Target, Mth938-like domain-containing protein: MELKKIINTKHQTIVAYTNYGVKFRNGIFYTKSFLVSPEIDPIFWSINKYNFLTKKDFIHISKFNPSVVILGTGNIQHFIHPKLTYILTQKNIGIECMNNQAACRTYNILVSDDIKAMLALILD

Starting binder: SRRRELIIRAYAAAIAILEAVNDPRDAELIAGAKELKRKYEASAGEEELSDDDREDAKPYLQYAINAHKFHARFKPNLNIEEARKLFDEIKALD

In silico complex, binder last:
Amino acid sequence: MELKKIINTKHQTIVAYTNYGVKFRNGIFYTKSFLVSPEIDPIFWSINKYNFLTKKDFIHISKFNPSVVILGTGNIQHFIHPKLTYILTQKNIGIECMNNQAACRTYNILVSDDIKAMLALILD
Amino acid sequence: SRRRELIIRAYAAAIAILEAVNDPRDAELIAGAKELKRKYEASAGEEELSDDDREDAKPYLQYAINAHKFHARFKPNLNIEEARKLFDEIKALD
């Protein structure tokens, strides 16, 4: 059980990405899409393919108020139209779309630099 | 006409910022902005454009501004103040 006042960002870093899922430094393994930030444990995300993304997904993400969102769109990078992500960008919340391996690596780098990043990872 | 000219300038600014950022992941976004800019330039007015082609430029420009902020951690500064002023001008037309 973690203390309420202590957020250890090292425990929210990703140590392995595979086609089957993602392993965090604390040993927990996730096989379904998730949202994570240094301030929260991974939250189940029902999206399993990039083309099912809607504005509602980005509205939900915006409520966490991250400085930047790293969106892993799957095994390869997929284009996400800027009109879908505008709810984030108009609030000065950046969004960077990339393949999942790059997304995990980028998230770890940003967290190590104390940036309030959110990883949104789509696992099929 | 004035709105059309602001939209053309907004796409041009977004393209310039994204090309200076030089992230290959933005290639499809840049191509989309270039195509829309070309269609606006070729038209006599917005009424000649289809509903899909009368796309709002603000999402493209705001994306470019945020991409600059993200990449500034790793690259020399870009001057985007003109792009921000242009965004505000377009927003005022709404």
């Amino acid at each position: 059980m973690e203390l309420k006042k202590i957020i250890n960002t090292k425990h929210q870093t990703i140590v392995a990405y595979t086609n089957y899922g993602v392993k965090f430094r604390n040993g927990i393994f996730y096989t379904k899409s998730f949202l994570v930030s240094p301030e929260i444990d991974p939250i189940f995300w029902s999206i399993n393919k990039y083309n099912f993304l809607t504005k509602k997904d980005f509205i939900h993400i915006s409520k966490f108020n991250p400085s930047v969102v790293i969106l892993g769109t799957g095994n390869i990078q997929h284009f996400i139209h800027p009109k879908l992500t505008y709810i984030l960008t108009q609030k000065n919340i950046g969004i960077e779309c990339m393949n999942n391996q790059a997304a995990c690596r980028t998230y770890n780098i940003l967290v190590s630099d104390d940036i309030k990043a959110m990883l949104a990872l789509i696992l099929d | 006409s004035r709105r059309r000219e602001l939209i053309i300038r907004a796409y041009a600014a977004a393209i310039a910022i994204l090309e200076a950022v030089n992230d290959p992941r933005d290639a499809e976004l840049i191509a989309g902005a270039k195509e829309l800019k070309r269609k606006y330039e070729a038209s006599a007015g917005e009424e000649e454009l289809s509903d899909d082609d009368r796309e709002d430029a603000k999402p493209y420009l705001q994306y470019a501004i945020n991409a600059h902020k993200f990449h500034a951690r790793f690259k020399p500064n870009l001057n985007i103040e003109e792009a921000r002023k242009l965004f505000d001008e377009i927003k005022a037309l709404d």

Every structure and binding outcome described here was predicted computationally rather than measured.

## Design 1

Mutating the binder from E to Y at position 28 and F to Y at position 70 gave a large predicted loss against the starting sequence, the initial reference. Binder E28, in helix 2, had rested on target F79, while F70, in helix 3, lay against target V68, I70, E96 and L110. The mutant could not be placed reliably. A hydroxyl may have suited that mostly nonpolar patch poorly, but neither mutation was tested alone.

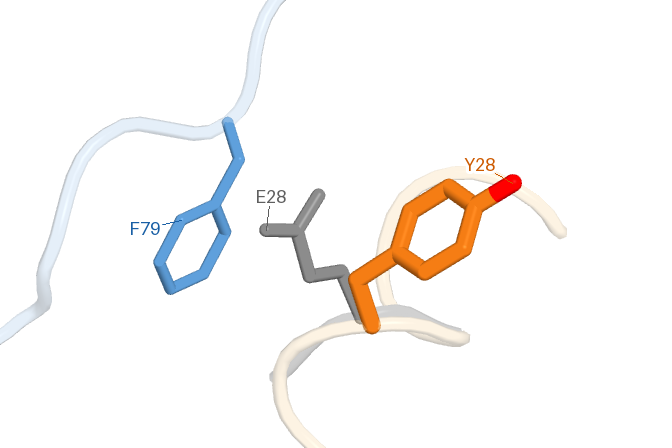
E to Y at position 28, overlaid on the reference pose near target F79, with the old side chain gray, the new one orange and target residues blue. Here and below, any dashes link polar atoms that lie close in one sampled model; the description keeps to bonds found in a majority of the models.

## Design 2

R to K at position 25 with P to Y at position 59 came out far behind in the prediction. Binder R25, in helix 2, had contacted target Q77 and M98, formed a salt bridge with E96 and hydrogen-bonded to the C97 backbone. Lysine keeps the charge but lacks arginine's broad hydrogen-bonding group. No dependable complex emerged, although the mutation at position 59, in helix 3, could have sufficed for that.

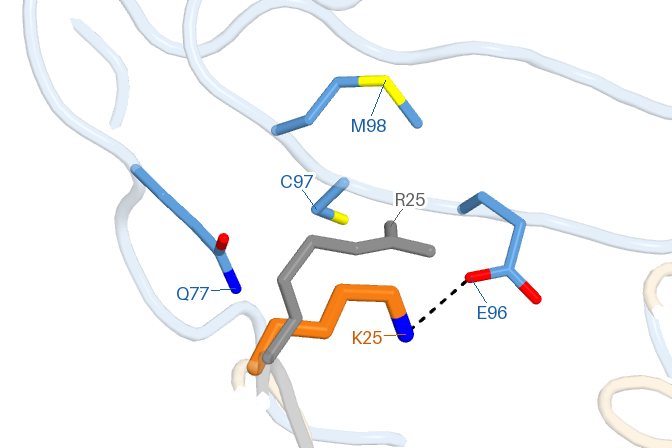
R to K at position 25, with target Q77, E96, C97 and M98.

## Design 3

E to F at position 28 and R to K at position 73 were together predicted to diminish binding sharply. Binder E28 had lain against target F79, and R73, in helix 3, against target I115. The mutant's position was uncertain, leaving the cause unresolved.

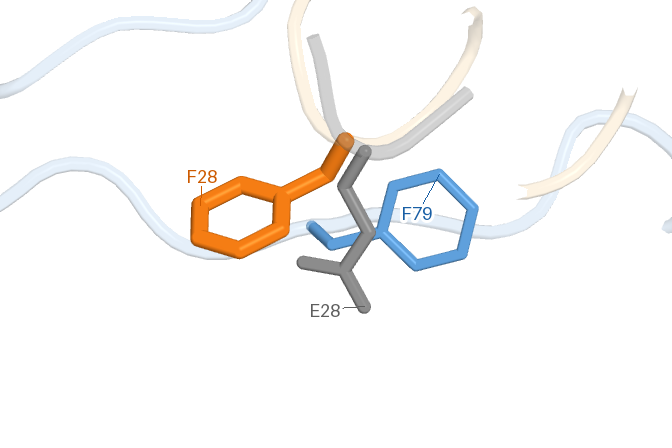
E to F at position 28, beside target F79.

## Design 4

P to K at position 59 was predicted to be strongly deleterious. The binder's proline had nestled against P82, K83 and Y86 on a target helix, and no convincing binding mode remained with lysine. A compact, uncharged ring probably fitted there better than a long, flexible side chain.

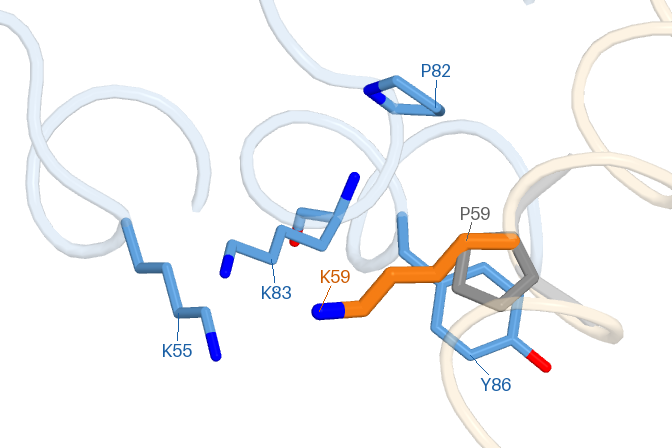
P to K at position 59, overlaid on the reference pose near target P82, K83 and Y86.

## Design 5

E to V at position 55 made a much poorer predicted binder. Binder E55, in helix 3, had only grazed target H81 and K83, so direct contacts did little to explain why the mutant lacked a reliable placement. Lost attraction to K83 or valine's low helix propensity may have contributed.

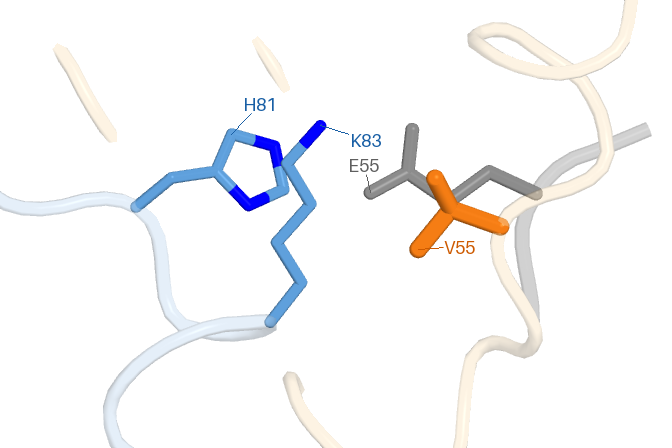
E to V at position 55, near target H81 and K83.

## Design 6

Y to H at position 63, N to Q at position 66 and F to Y at position 70 jointly produced a large predicted loss. Along binder helix 3, Y63 had lightly touched target P82, T89 and I95, while N66 had contacted target G94 and hydrogen-bonded to the T89 backbone. The longer glutamine might have misaligned that bond, but the model was too uncertain to implicate any one mutation.

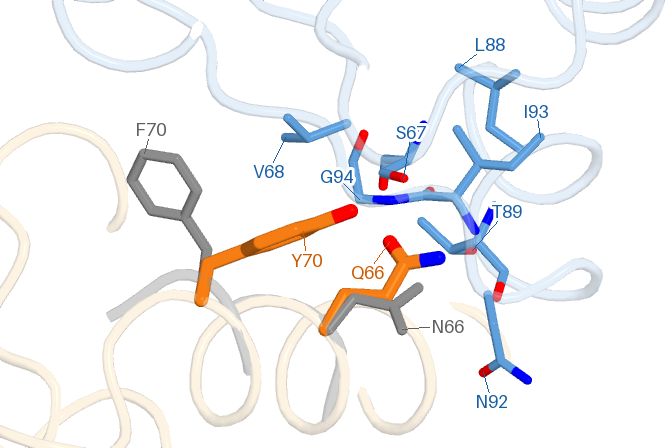
N to Q at position 66 and F to Y at position 70, overlaid on the reference pose near target V68, T89, N92 and G94.

## Design 7

Q to H at position 62 was predicted to boost binding, and this design became the reference. In binder helix 3, histidine kept glutamine's packing against target Y86, T89 and Q90, although hydrogen bonds to N92 and the T89 backbone were absent from this model. The contacts did not explain the gain; perhaps the flat ring fitted the target helix more closely.

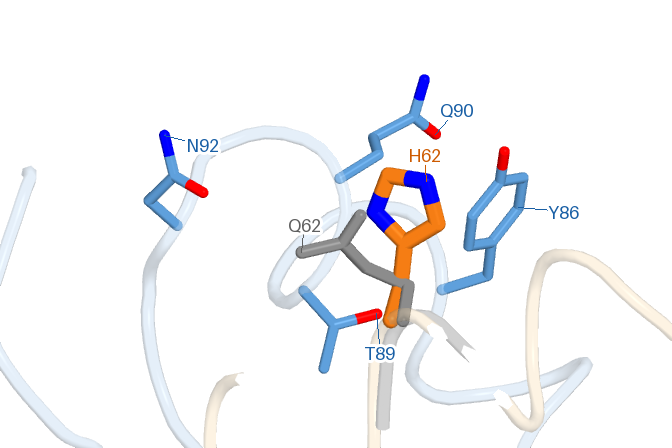
Q to H at position 62, with target Y86, T89, Q90 and N92.

## Design 8

P to Y at position 59 fell far behind the new reference in the prediction. The proline's fit against target P82, K83 and Y86 gave way to no well-defined complex. Like lysine, tyrosine was plausibly too large for the site.

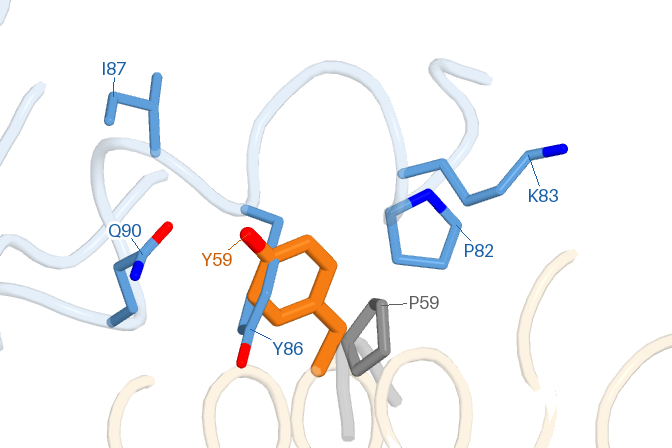
P to Y at position 59, overlaid on the reference pose near target P82, K83 and Y86.

## Design 9

Combining E to D at position 28 with Y to L at position 60 was predicted to be highly deleterious. Binder E28 had met target F79, and Y60, in helix 3, had leaned on target H81 and P82. A shorter reach or the missing aromatic face could have weakened this packing, but the mutant gave no trustworthy structure to check.

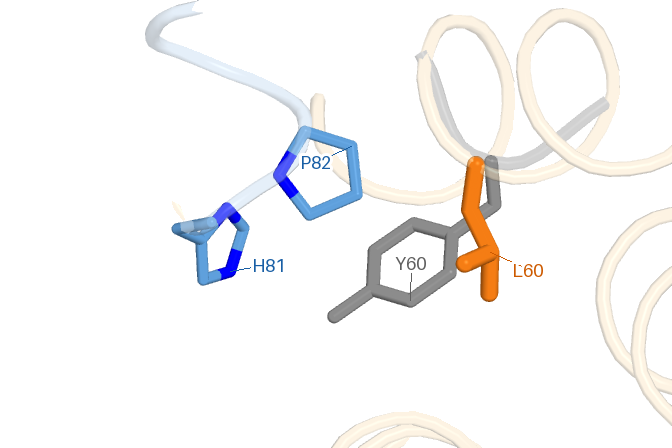
Y to L at position 60, beside target H81 and P82.

## Design 10

L to T at position 29 with H to N at position 68 came out ahead in the prediction, and both were carried forward. In binder helix 2, L29 had packed against target F79 and P82, which the smaller threonine only brushed. Position 68, in helix 3, had no persistent target contact with either residue, and binder F70 lost a contact with target T106. These changes left the gain unexplained.

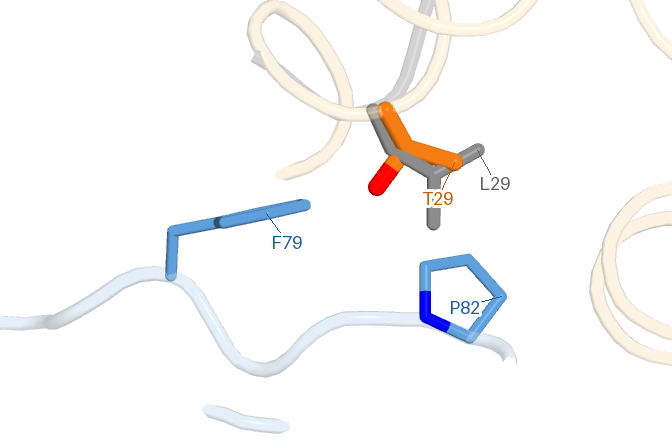
L to T at position 29, near target F79 and P82.

## Design 11

A large predicted loss followed A to G at position 42 with P to Y at position 59. Binder A42 had made no lasting target contact, although glycine could have loosened helix 2. Removing the proline from target P82, K83 and Y86 was the likelier cause, since that tyrosine alone had already left the binding mode similarly undefined.

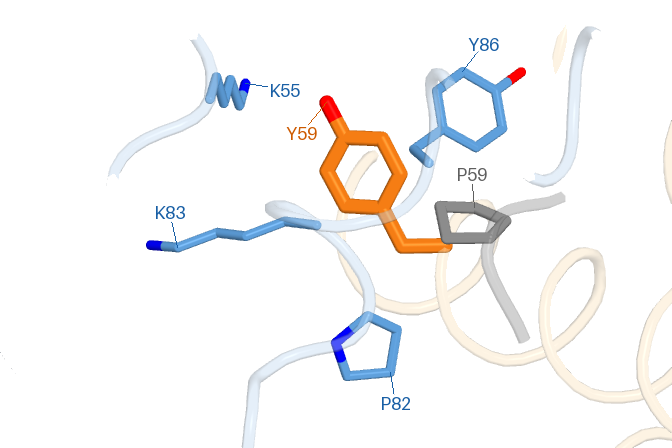
P to Y at position 59, with target K55, P82, K83 and Y86.

## Design 12

A to S at position 67 was predicted to be neutral, and the reference was unchanged. From binder helix 3, both side chains only skimmed target E96, so the added hydroxyl appeared to find no firm partner.

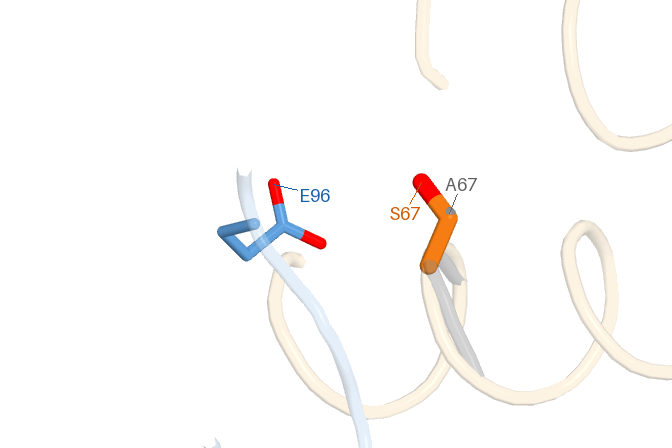
A to S at position 67, near target E96.

## Design 13

K to L at position 39, A to S at position 67 and R to W at position 73 gave a predicted gain, and all three entered the reference. Binder R73, by then salt-bridged to target D113, gave way to a tryptophan lying against target V68, L110 and I115. Binder S67 now hydrogen-bonded to target E96, while position 39, in helix 2, remained without stable target contact.

Nearby, binder F70 exchanged target V68 and L110 for T106, and binder F74 reached target I109. The broad indole ring plausibly improved coverage of this hydrophobic patch, though its contribution was not isolated.

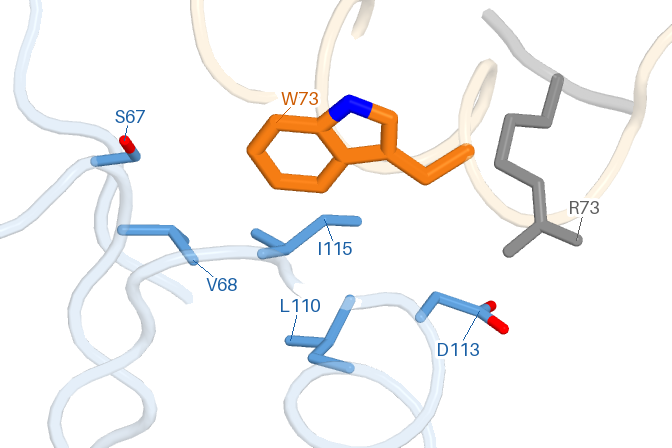
R to W at position 73, with target V68, L110, D113 and I115.

## Design 14

T to L at position 29, H to I at position 62 and N to H at position 66 yielded a far poorer predicted binder. Binder L29 regained its packing on target F79 and P82, and H66 kept the hydrogen bond to the target T89 backbone while adding packing on T89 and I93. However, I62 lost target Q90 and the T89 backbone bond that H62 made in this reference. Binder R25, E28 and Y60 also lost their packing on target M98, F79 and P82, respectively, suggesting a wider disturbance of the fit.

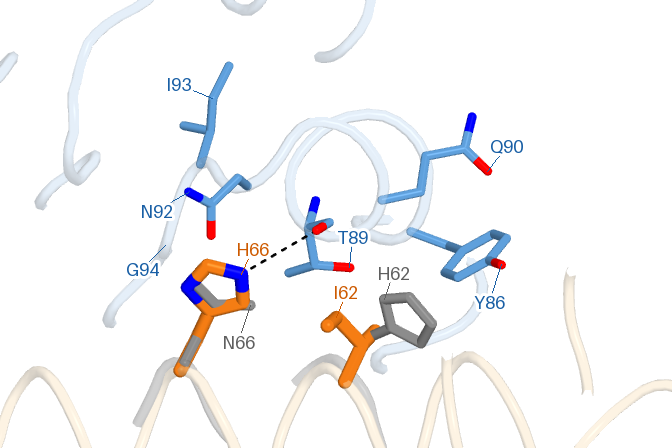
N to H at position 66 and H to I at position 62, with target Y86, T89, Q90, N92, I93 and G94.

## Design 15

E to Q at position 55 was predicted to diminish binding. The binder's faint contact with target K83 disappeared. Because glutamine is similar in size but uncharged, the result pointed to a useful electrostatic attraction.

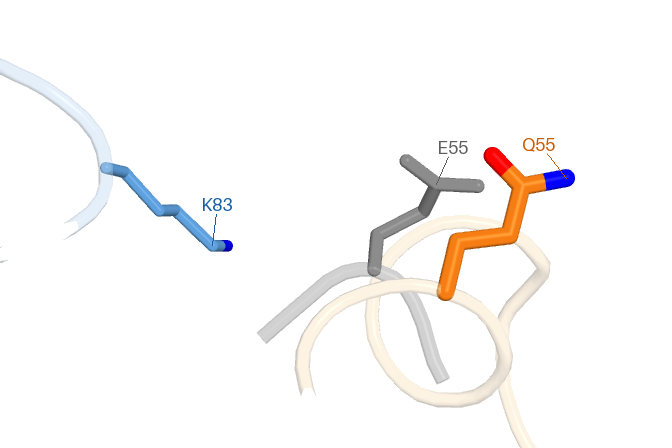
E to Q at position 55, near target K83.

## Design 16

With E to Y at position 55, the binder came out far behind in the prediction. Glutamate had sat at the edge of contact with target K83, whereas the mutant could not be positioned with confidence. All three replacements here removed the negative charge, and tyrosine's bulk may have added to the cost.

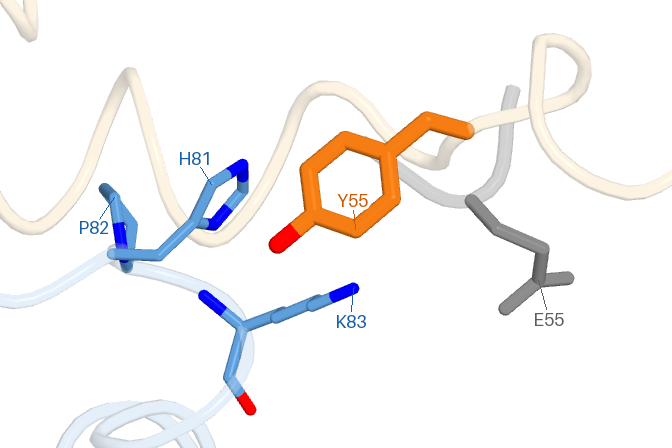
E to Y at position 55, with target H81, P82 and K83.

## Overall result

Design 13 was the best, and a far better predicted binder than the starting sequence. It carried L to T at position 29, K to L at position 39, Q to H at position 62, A to S at position 67, H to N at position 68 and R to W at position 73.

Final binder: SRRRELIIRAYAAAIAILEAVNDPRDAETIAGAKELKRLYEASAGEEELSDDDREDAKPYLHYAINSNKFHAWFKPNLNIEEARKLFDEIKALD

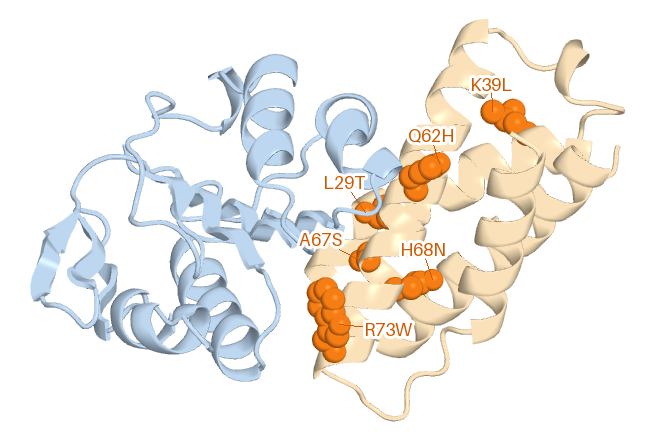
The final complex, with the target pale blue, the binder pale orange and side chains differing from the start as orange spheres.

The predictions favored an interface carried mainly by binder helix 3. At one end, compact P59 and the rings of Y60 and H62 met the target between H81 and Q90, with acidic E55 near target K83 and D56 salt-bridged to it. In the middle, binder Y63, N66 and S67 supplied hydrogen bonds to the target's I95 backbone, T89 backbone and E96, respectively. At the other end, aromatic F70, W73 and F74 covered target V68, I70, I109, L110 and I115. From binder helix 2, R25 lay against target Q77 and M98, and E28 against target F79.

The predictions most clearly disfavored large replacements for binder P59 and loss of the negative charge at position 55. Mutations at positions 25, 28, 60, 63, 66 and 70, like isoleucine at 62 and lysine at 73, appeared only in combinations predicted to be deleterious, so the case against each was less certain.